Biochemist: The target is a histidine phosphatase family protein from Bacillaceae: METYIYMIRHCESPKEGGSEKSRGLTRKGKTDASKLTKLLIDADIEVFISSPYTRAILSIEELANKIGKDILIYENFKECKFSQEDKVIPNEQVYPLVERMFLNHDYAILGGETYKQCMDRAIFELERVLSNFKGKKVAISTHGFVMTLMISFFIKNIGFDFLVETSKPDVYLLKFNGVKLTEFNRIRREV

The starting minibinder is: MEEFFREARRQLERLEDPLQKKAFREVIELFEAFEKGEVDIDKSEFFAAARAIVYKYLGGDEEKARELMRIVIRAFVKFFVKKGELSPD

Computed backbone of the complex, before any changes:
């Protein structure tokens, strides 16, 4: 009756080159995707879901192919929109703004989503996954900020420090009874 | 990185609590050791080590530990962003 969610932060992606949606993986990211496959091949994952972003799809593609399952694309698991589409705030500048989003859930970086908007869409989709795949073992490939928000919905004191500490890739197993979280464990640790 | 360490030491001087000062001084030493290649740990292990230092001195005062952790986290972000090893996505 429990539903298992293997929540996966995508592997390393280039900082630049291409659109937010189309950015793939670095050489290290591709190597780590193979390691992620080895880590999870025996977990009996039955359903594969990804953000529409190429880097998230590529992070679980080998695993899904080896198990013989299609990857379902769910828009609402895409990364938080931090700014207007094609303008990237330098990382030195974006992190104080992201920290502010955790302190004020109605705050948005210029042209982006608020914490609340991003959480609401992600939790809406996660609850649909829990309903549609009740009792299944599900992998969800997604991104650092939105993953942190989904976890923080169920667990107090998950916030900016959690986002800063997680790696690319990272894997968390969340076990649910219906929509109630019953277990939370970190599985993948960056080497 | 000289600017990072200069700013970190200025922050150290602004701390008034003696245990926060001791903790943050040791965290700065950890950054220095990491920059010089004197420790063989990854970014995730670094973060855990820094947190352990804070709680070693301040484990009996959660409010002051969390206050210092916010400073440590901001320093961690500045350091690893400059090294090209951290982004929020």
């Amino acid at each position: 009756m429990e539903t298992y969610i293997y929540m996966i932060r995508h592997c390393e992606s280039p900082k630049e080159g291409g659109s937010e949606k189309s950015r793939g993986l670095t050489r290290k990211g591709k190597t780590d995707a193979s390691k992620l496959t080895k880590l999870l091949i025996d977990a009996d994952i039955e359903v594969f879901i990804s953000s529409p972003y190429t880097r998230a799809i590529l992070s679980i593609e080998e695993l899904a192919n080896k198990i013989g399952k299609d990857i379902l694309i769910y828009e609402n698991f895409k990364e938080c929109k931090f700014s207007q589409e094609d303008k990237v705030i330098p990382n030195e500048q974006v992190y104080p703004l992201v920290e502010r989003m955790f302190l004020n859930h109605d705050y948005a970086i210029l042209g982006g989503e608020t914490y609340k908007q991003c959480m609401d869409r992600a939790i809406f989709e996660l609850e649909r996954v829990l309903s549609n795949f009740k009792g299944k073992k599900v992998a969800i490939s997604t991104h650092g900020f939105v993953m942190t928000l989904m976890i923080s919905f169920f667990i107090k004191n998950i916030g900016f420090d959690f986002l800063v500490e997680t790696s690319k890739p990272d894997v968390y197993l969340l076990k649910f009874n219906g929509v109630k979280l019953t277990e939370f464990n970190r599985i993948r640790r960056e080497v | 990185m000289e600017e990072f360490f200069r700013e970190a030491r200025r922050q150290l001087e602004r701390l008034e609590d003696p245990l926060q000062k001791k903790a943050f001084r040791e965290v700065i030493e950890l950054f220095e050791a990491f920059e010089k290649g004197e420790v063989d740990i990854d970014k995730s292990e670094f973060f855990a080590a820094a947190r352990a230092i804070v709680y070693k001195y301040l484990g009996g005062d959660e409010e002051k530990a969390r206050e210092l952790m916010r400073i440590v986290i901001r320093a961690f972000v500045k350091f690893f962003v400059k090294k090209g090893e951290l982004s929020p996505d």

Structural biologist: All structures and binding outcomes here are computational estimates, and none has been measured.

Biochemist: The first step changes the binder's I to V at position 73 and S to D at position 87. I73 rests against target F160, D161 and V164, while S87 hydrogen-bonds to target K168. What happens?

Structural biologist: Computed binding goes up, making this the incumbent, the design that further changes build on. V73 keeps target F160 and V164. D87 forms a salt bridge with target K168, replacing one from binder D89, and binder P88 gains contacts with target V98 and F145. The binder's tail may sit better, though neither change is tested alone.

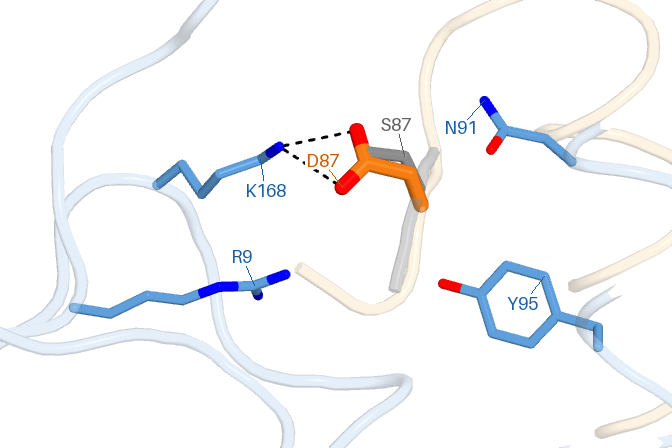
S to D at position 87 near target R9, N91, Y95 and K168, with the old side chain gray, the new orange and target residues blue. Throughout, dashed lines are the polar contacts of just the one model drawn; the discussion ignores those that don't recur across predictions.

Biochemist: Next come K to R at position 43, which grazes target T166, and E to L at position 85, a tail residue with no steady partner.

Structural biologist: The pair scores far below the incumbent. R43 hydrogen-bonds to the backbone of target V164 and T166, but binder S44 loses target R186 and binder F76 loses target V164. Those losses may outweigh the gains.

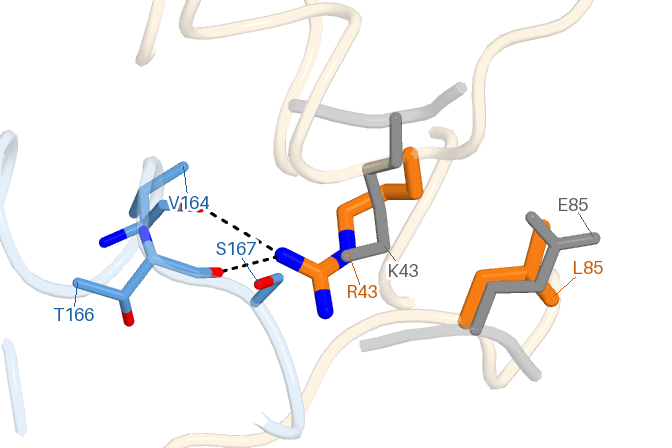
K to R at position 43 and E to L at position 85, with target V164, T166 and S167.

Biochemist: What about F to Y at position 47, V to L at position 77 and D to S at position 87? On the target, F47 touches V164 and E165, V77 touches Y95 and V164, and D87 pairs with K168.

Structural biologist: That is a poorer predicted binder. Y47 keeps the same neighbors, and L77 reaches target F160 while binder V73 loses its packing. Crowding could contribute, as could trading the salt bridge at 87 for a hydrogen bond.

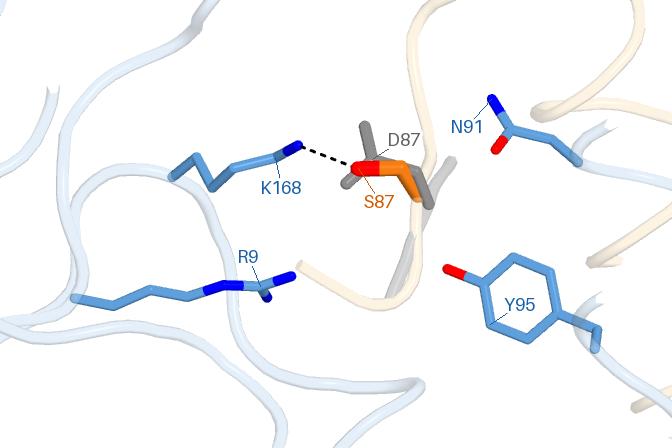
D to S at position 87, with target R9, N91, Y95 and K168.

Biochemist: Now take A to D at position 48 and D to E at position 89. A48 has no steady contact, while D89 pairs with target R23 and R55 and hydrogen-bonds to target H10 and H143.

Structural biologist: Computed binding goes down. E89 keeps the arginines but loses the histidines, suggesting that the longer acid fits this pocket less well. D48 also brings negative charge near target E165, so either change could be responsible.

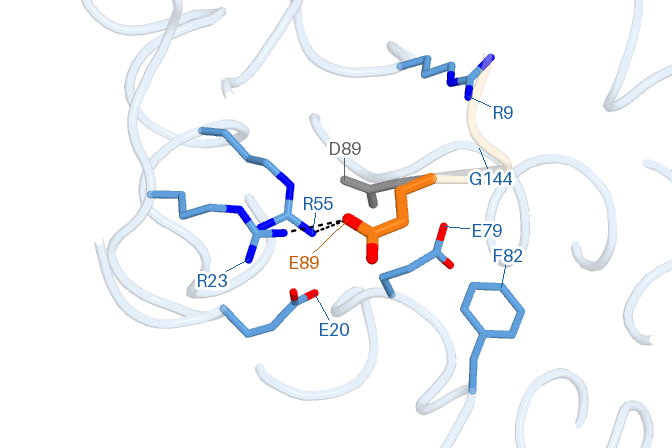
D to E at position 89, with target R9, E20, R23, R55, E79 and G144.

Biochemist: And V to F at position 73 with V to K at position 81? Both lie in helix 4, V73 against target F160 and V164, and V81 against target N91, E92 and Y95.

Structural biologist: They are predicted to destabilize the complex greatly. No reliable pose emerges, so it is only a guess that the ring is too bulky at 73.

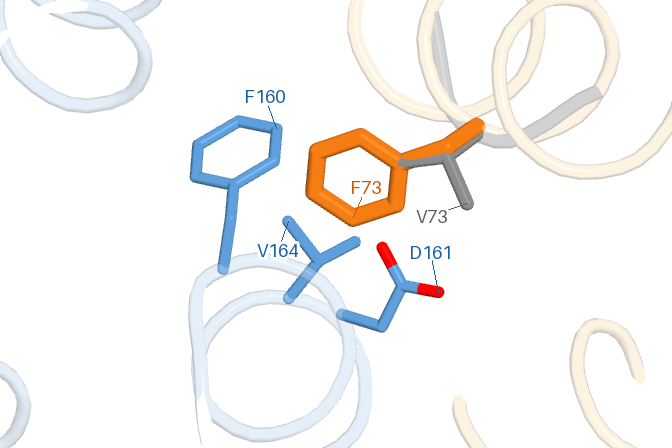
V to F at position 73, overlaid on the earlier design's pose, with target F160, D161 and V164.

Biochemist: Next are F to A at position 46, F to H at position 76 and E to L at position 85. Only F76 has a steady partner, target V164.

Structural biologist: This scores above the incumbent, and all three changes carry forward. H76 still touches target V164, binder K43 gains hydrogen bonds to the backbone of target V164 and T166, and binder F47 reaches target D161. Smaller side chains may let helix 3 settle closer, but the credit can't be divided.

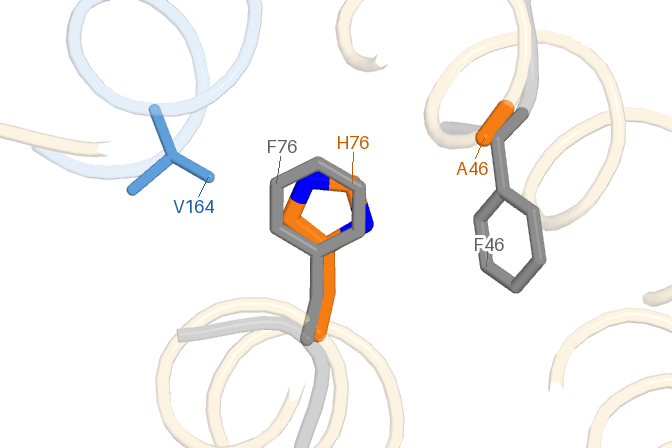
F to H at position 76 and F to A at position 46, with target V164.

Biochemist: How about E to F at position 45 and R to E at position 74? E45 just brushes target R188, and R74 forms a salt bridge with target E99.

Structural biologist: Computed binding falls sharply. F45 adds no firm contact, E74 has no steady partner, and binder F47 loses target D161. An acid at 74 may be repelled by target E99.

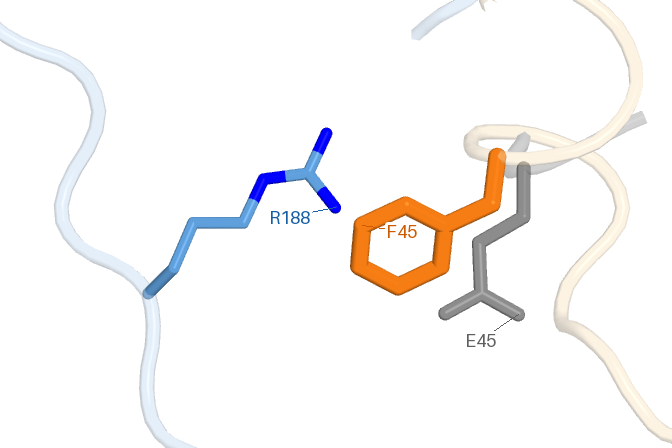
E to F at position 45, with target R188.

Biochemist: Then come F to Y at position 47, P to F at position 88 and D to N at position 89. F47 touches target D161, V164 and E165. P88 nestles against target V94, Y95 and V98, and D89 occupies the arginine-lined pocket.

Structural biologist: The variant scores below the incumbent. Y47 hydrogen-bonds to target D161. F88 finds more hydrophobic neighbors but loses proline's backbone bond to target F145, and N89 gives up the salt bridges. The extra packing apparently doesn't compensate for a rearranged tail.

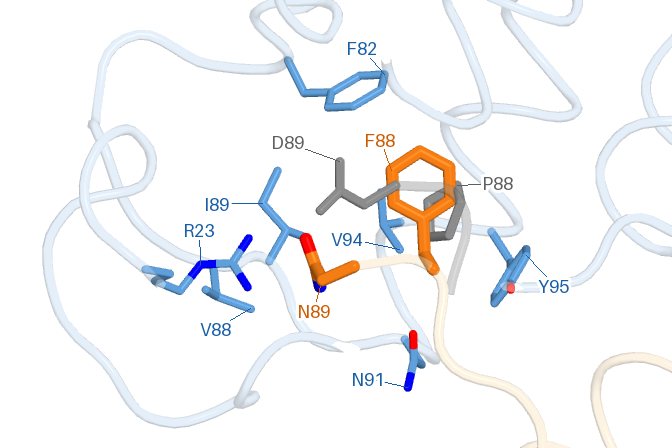
P to F at position 88 and D to N at position 89, with target R23, F82, V88, N91, V94 and Y95.

Biochemist: What if it is only F to Y at position 47 and P to F at position 88, starting from those same contacts?

Structural biologist: That is a far poorer predicted binder than the incumbent. F88 reaches target F160 and L163, but its bond to target F145 is missing, and binder D89 loses a hydrogen bond to target H10. Proline may help shape the tail, though Y47 could also matter. The contacts don't explain why keeping D89 gives the larger drop.

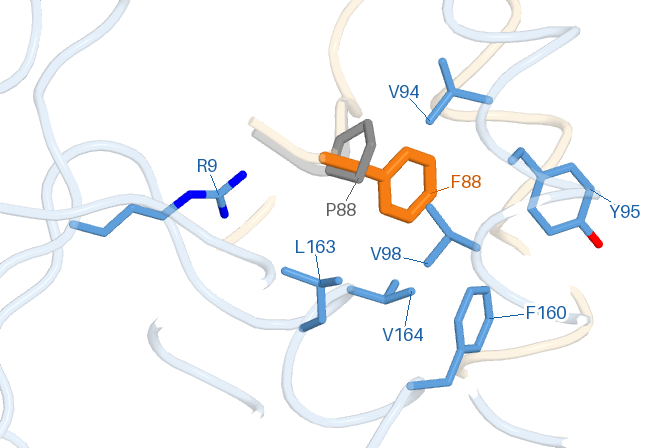
P to F at position 88, with target V94, Y95, V98, F160 and L163.

Biochemist: Another step combines R to D at position 74, P to F at position 88 and D to N at position 89. The old residues meet target E99, the patch around target Y95 and the pocket, respectively.

Structural biologist: It scores far below the incumbent. D74 hydrogen-bonds to target Y95 but sits near the like charge of target E99. F88 again loses target F145, and N89 makes no salt bridges. Poorer charge matching probably contributes.

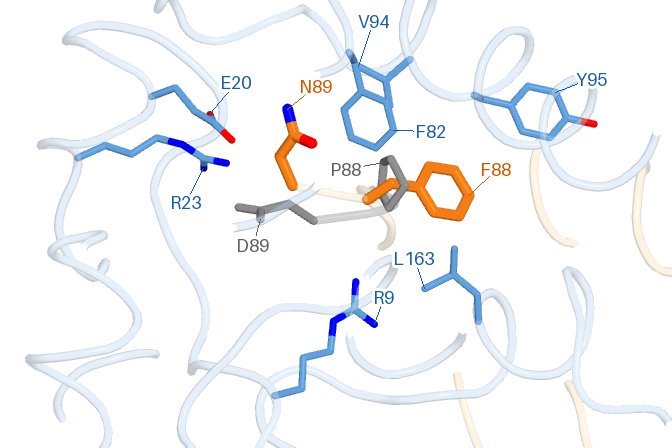
P to F at position 88 and D to N at position 89, with target R23, V94, Y95 and L163.

Biochemist: What of K to R at position 43 and L to P at position 86? K43 bonds to the backbone of target V164 and T166, and L86 contacts target N91 and Y95.

Structural biologist: Together they are predicted to stabilize the complex, and both join the incumbent. R43 adds a bond to the backbone of target E165. P86 leans on target K168 and bonds through its backbone to target Y95, while binder L85 takes over target N91 and binder R66 reaches target N157. Proline may stiffen the tail usefully. R43 also appears in an earlier losing pair, so context may matter.

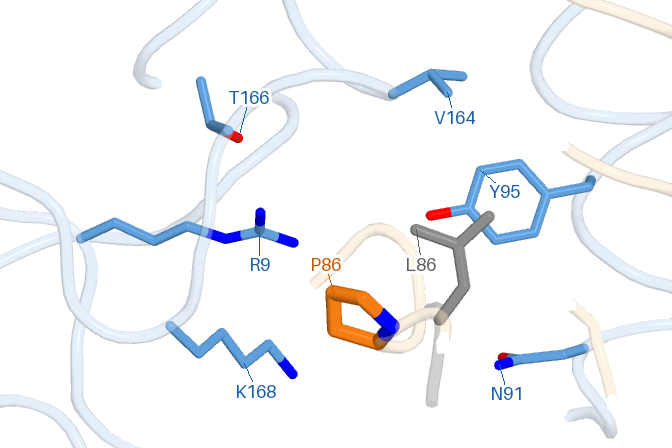
L to P at position 86, with target R9, N91, Y95 and K168.

Biochemist: Next are S to F at position 44 and R to M at position 74. S44 hydrogen-bonds to target R186 and the backbone of target E165, and R74 pairs with target E99.

Structural biologist: Computed binding drops steeply. Both new side chains lie against the target without those polar bonds, and binder D42 loses its salt bridge to target R188. A ring in place of the small serine may displace the start of helix 3.

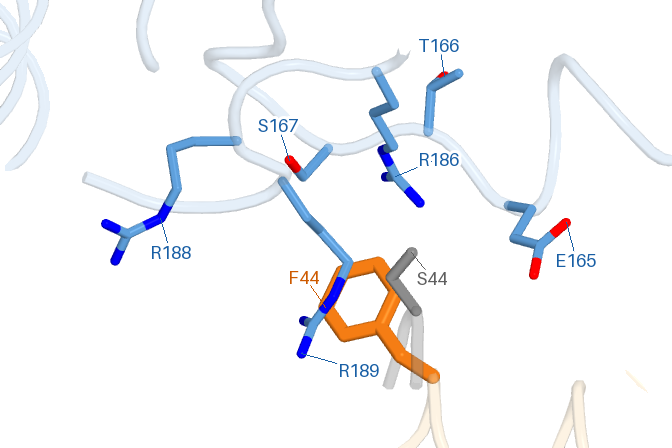
S to F at position 44, with target E165, S167, R186 and R188.

Biochemist: And A to N at position 48, R to T at position 66 and V to H at position 73? On the target, A48 skims E165, R66 bonds to N157, and V73 touches F160, D161 and V164.

Structural biologist: The result is a much poorer predicted binder, with no trustworthy placement. Histidine may be too large or polar at 73, but there are no contacts to confirm that.

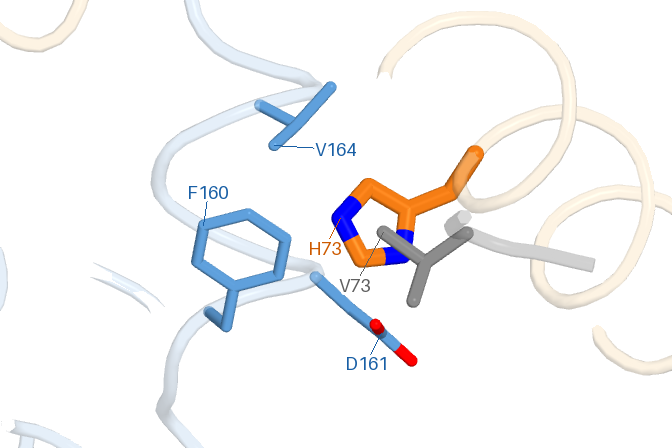
V to H at position 73, with target F160, D161 and V164.

Biochemist: Consider E to L at position 45, which hardly reaches target R188, and V to E at position 77, which rests on target Y95 and V164.

Structural biologist: This is predicted to destabilize the complex severely, and the pose is uncertain. Burying a charge against those hydrophobic residues is a plausible cause.

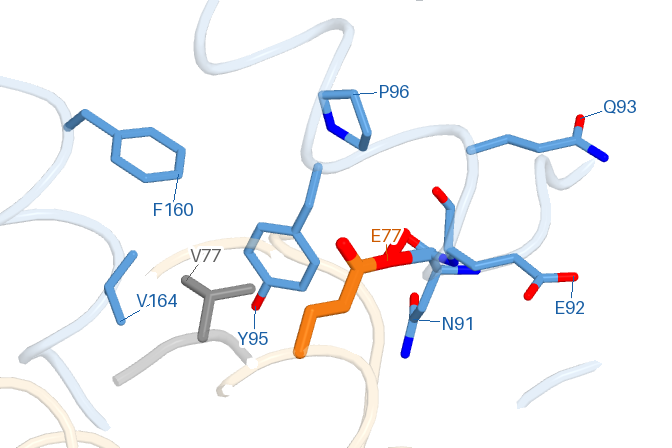
V to E at position 77, with target Y95, F160 and V164.

Biochemist: How do F to R at position 47 and V to I at position 81 fare? F47 lies across target D161, V164 and E165, and V81 touches target N91 and E92.

Structural biologist: They score far below the incumbent, and the binder can't be placed reliably. Despite the nearby acids, arginine may be a poor substitute for the ring's flat packing surface.

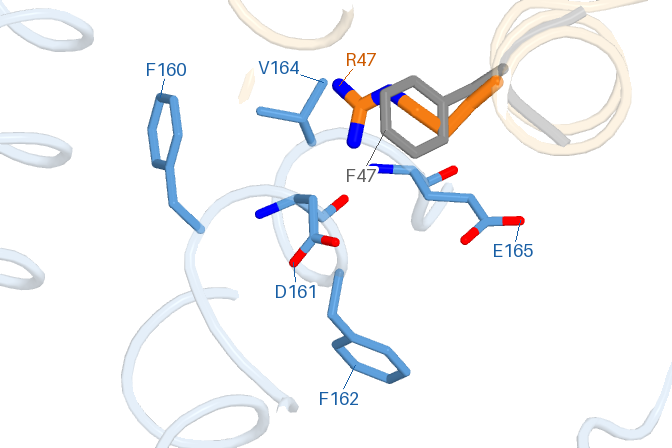
F to R at position 47, overlaid on the earlier design's pose, with target D161, V164 and E165.

Biochemist: Then R to N at position 74, the partner of target E99, and V to S at position 81, beside target N91 and E92?

Structural biologist: Computed binding is about unchanged, and the incumbent stays. N74 scarcely reaches target E99, S81 keeps target E92, and binder P86 gains a backbone bond to target N91. The salt bridge at 74 therefore seems dispensable, at least in this combination.

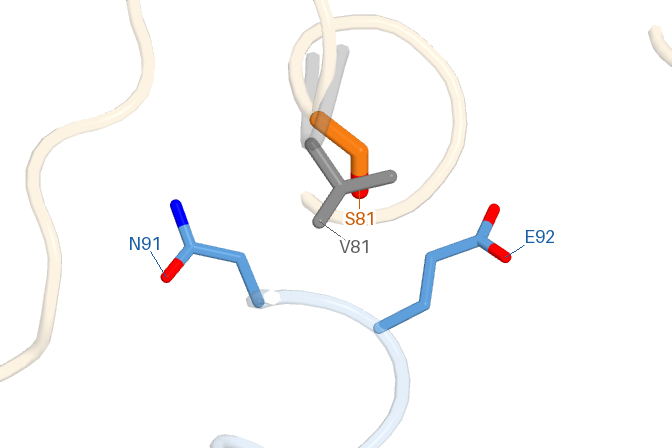
V to S at position 81, with target N91 and E92.

Biochemist: What about S to H at position 44, V to M at position 73 and V to K at position 77? S44 bonds to target E165 and R186, and the valines cover target Y95, F160, D161 and V164.

Structural biologist: Computed binding goes far down, with no dependable pose. Larger side chains at close-fitting sites, one of them charged, probably disrupt the fit.

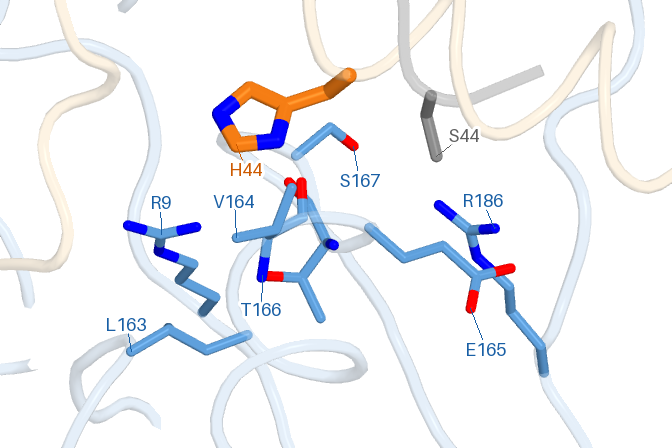
S to H at position 44, with target E165, S167 and R186.

Biochemist: Which design comes out best, and what does this target want?

Structural biologist: The incumbent carrying R43, A46, V73, H76, L85, P86 and D87 is a far better predicted binder than the start, with a confidently modelled interface: MEEFFREARRQLERLEDPLQKKAFREVIELFEAFEKGEVDIDRSEAFAAARAIVYKYLGGDEEKARELMRIVVRAHVKFFVKKGLPDPD

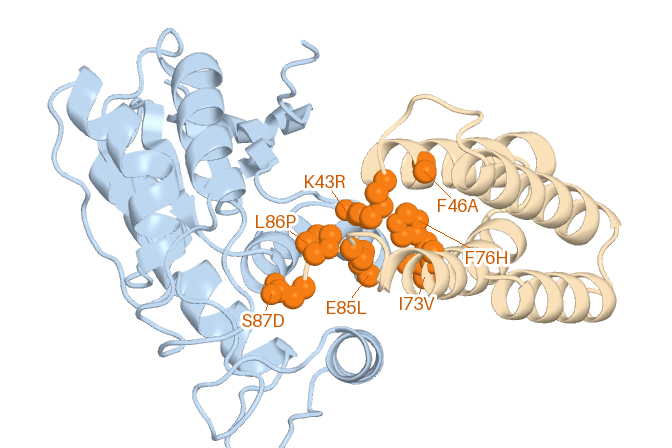
The whole final complex, with the target pale blue, the binder pale orange and side chains that differ from the start as orange spheres.

Structural biologist: The predictions favor an acidic, proline-shaped tail. Binder D87 pairs with target K15 and K168, P86 and P88 lie along target Y95, and D89 engages target R23, R55, H10 and H143.

On the helices, they favor compact hydrophobic residues at binder positions 73 and 77 and phenylalanine at 47, all gathered around target V164. Beside them, binder R43 and the small S44 supply hydrogen bonds to the target backbone, while binder D42 and R51 pair with target R188 and E165. Binder positions 74 and 81 tolerate asparagine and serine together.

The changes come in groups, so individual preferences remain inferences. With that caution, the predictions disfavor bulk at binder positions 44, 73 and 88, charge at 47 or 77, acids facing target E99 or E165, and lengthening or neutralizing the aspartate at 89.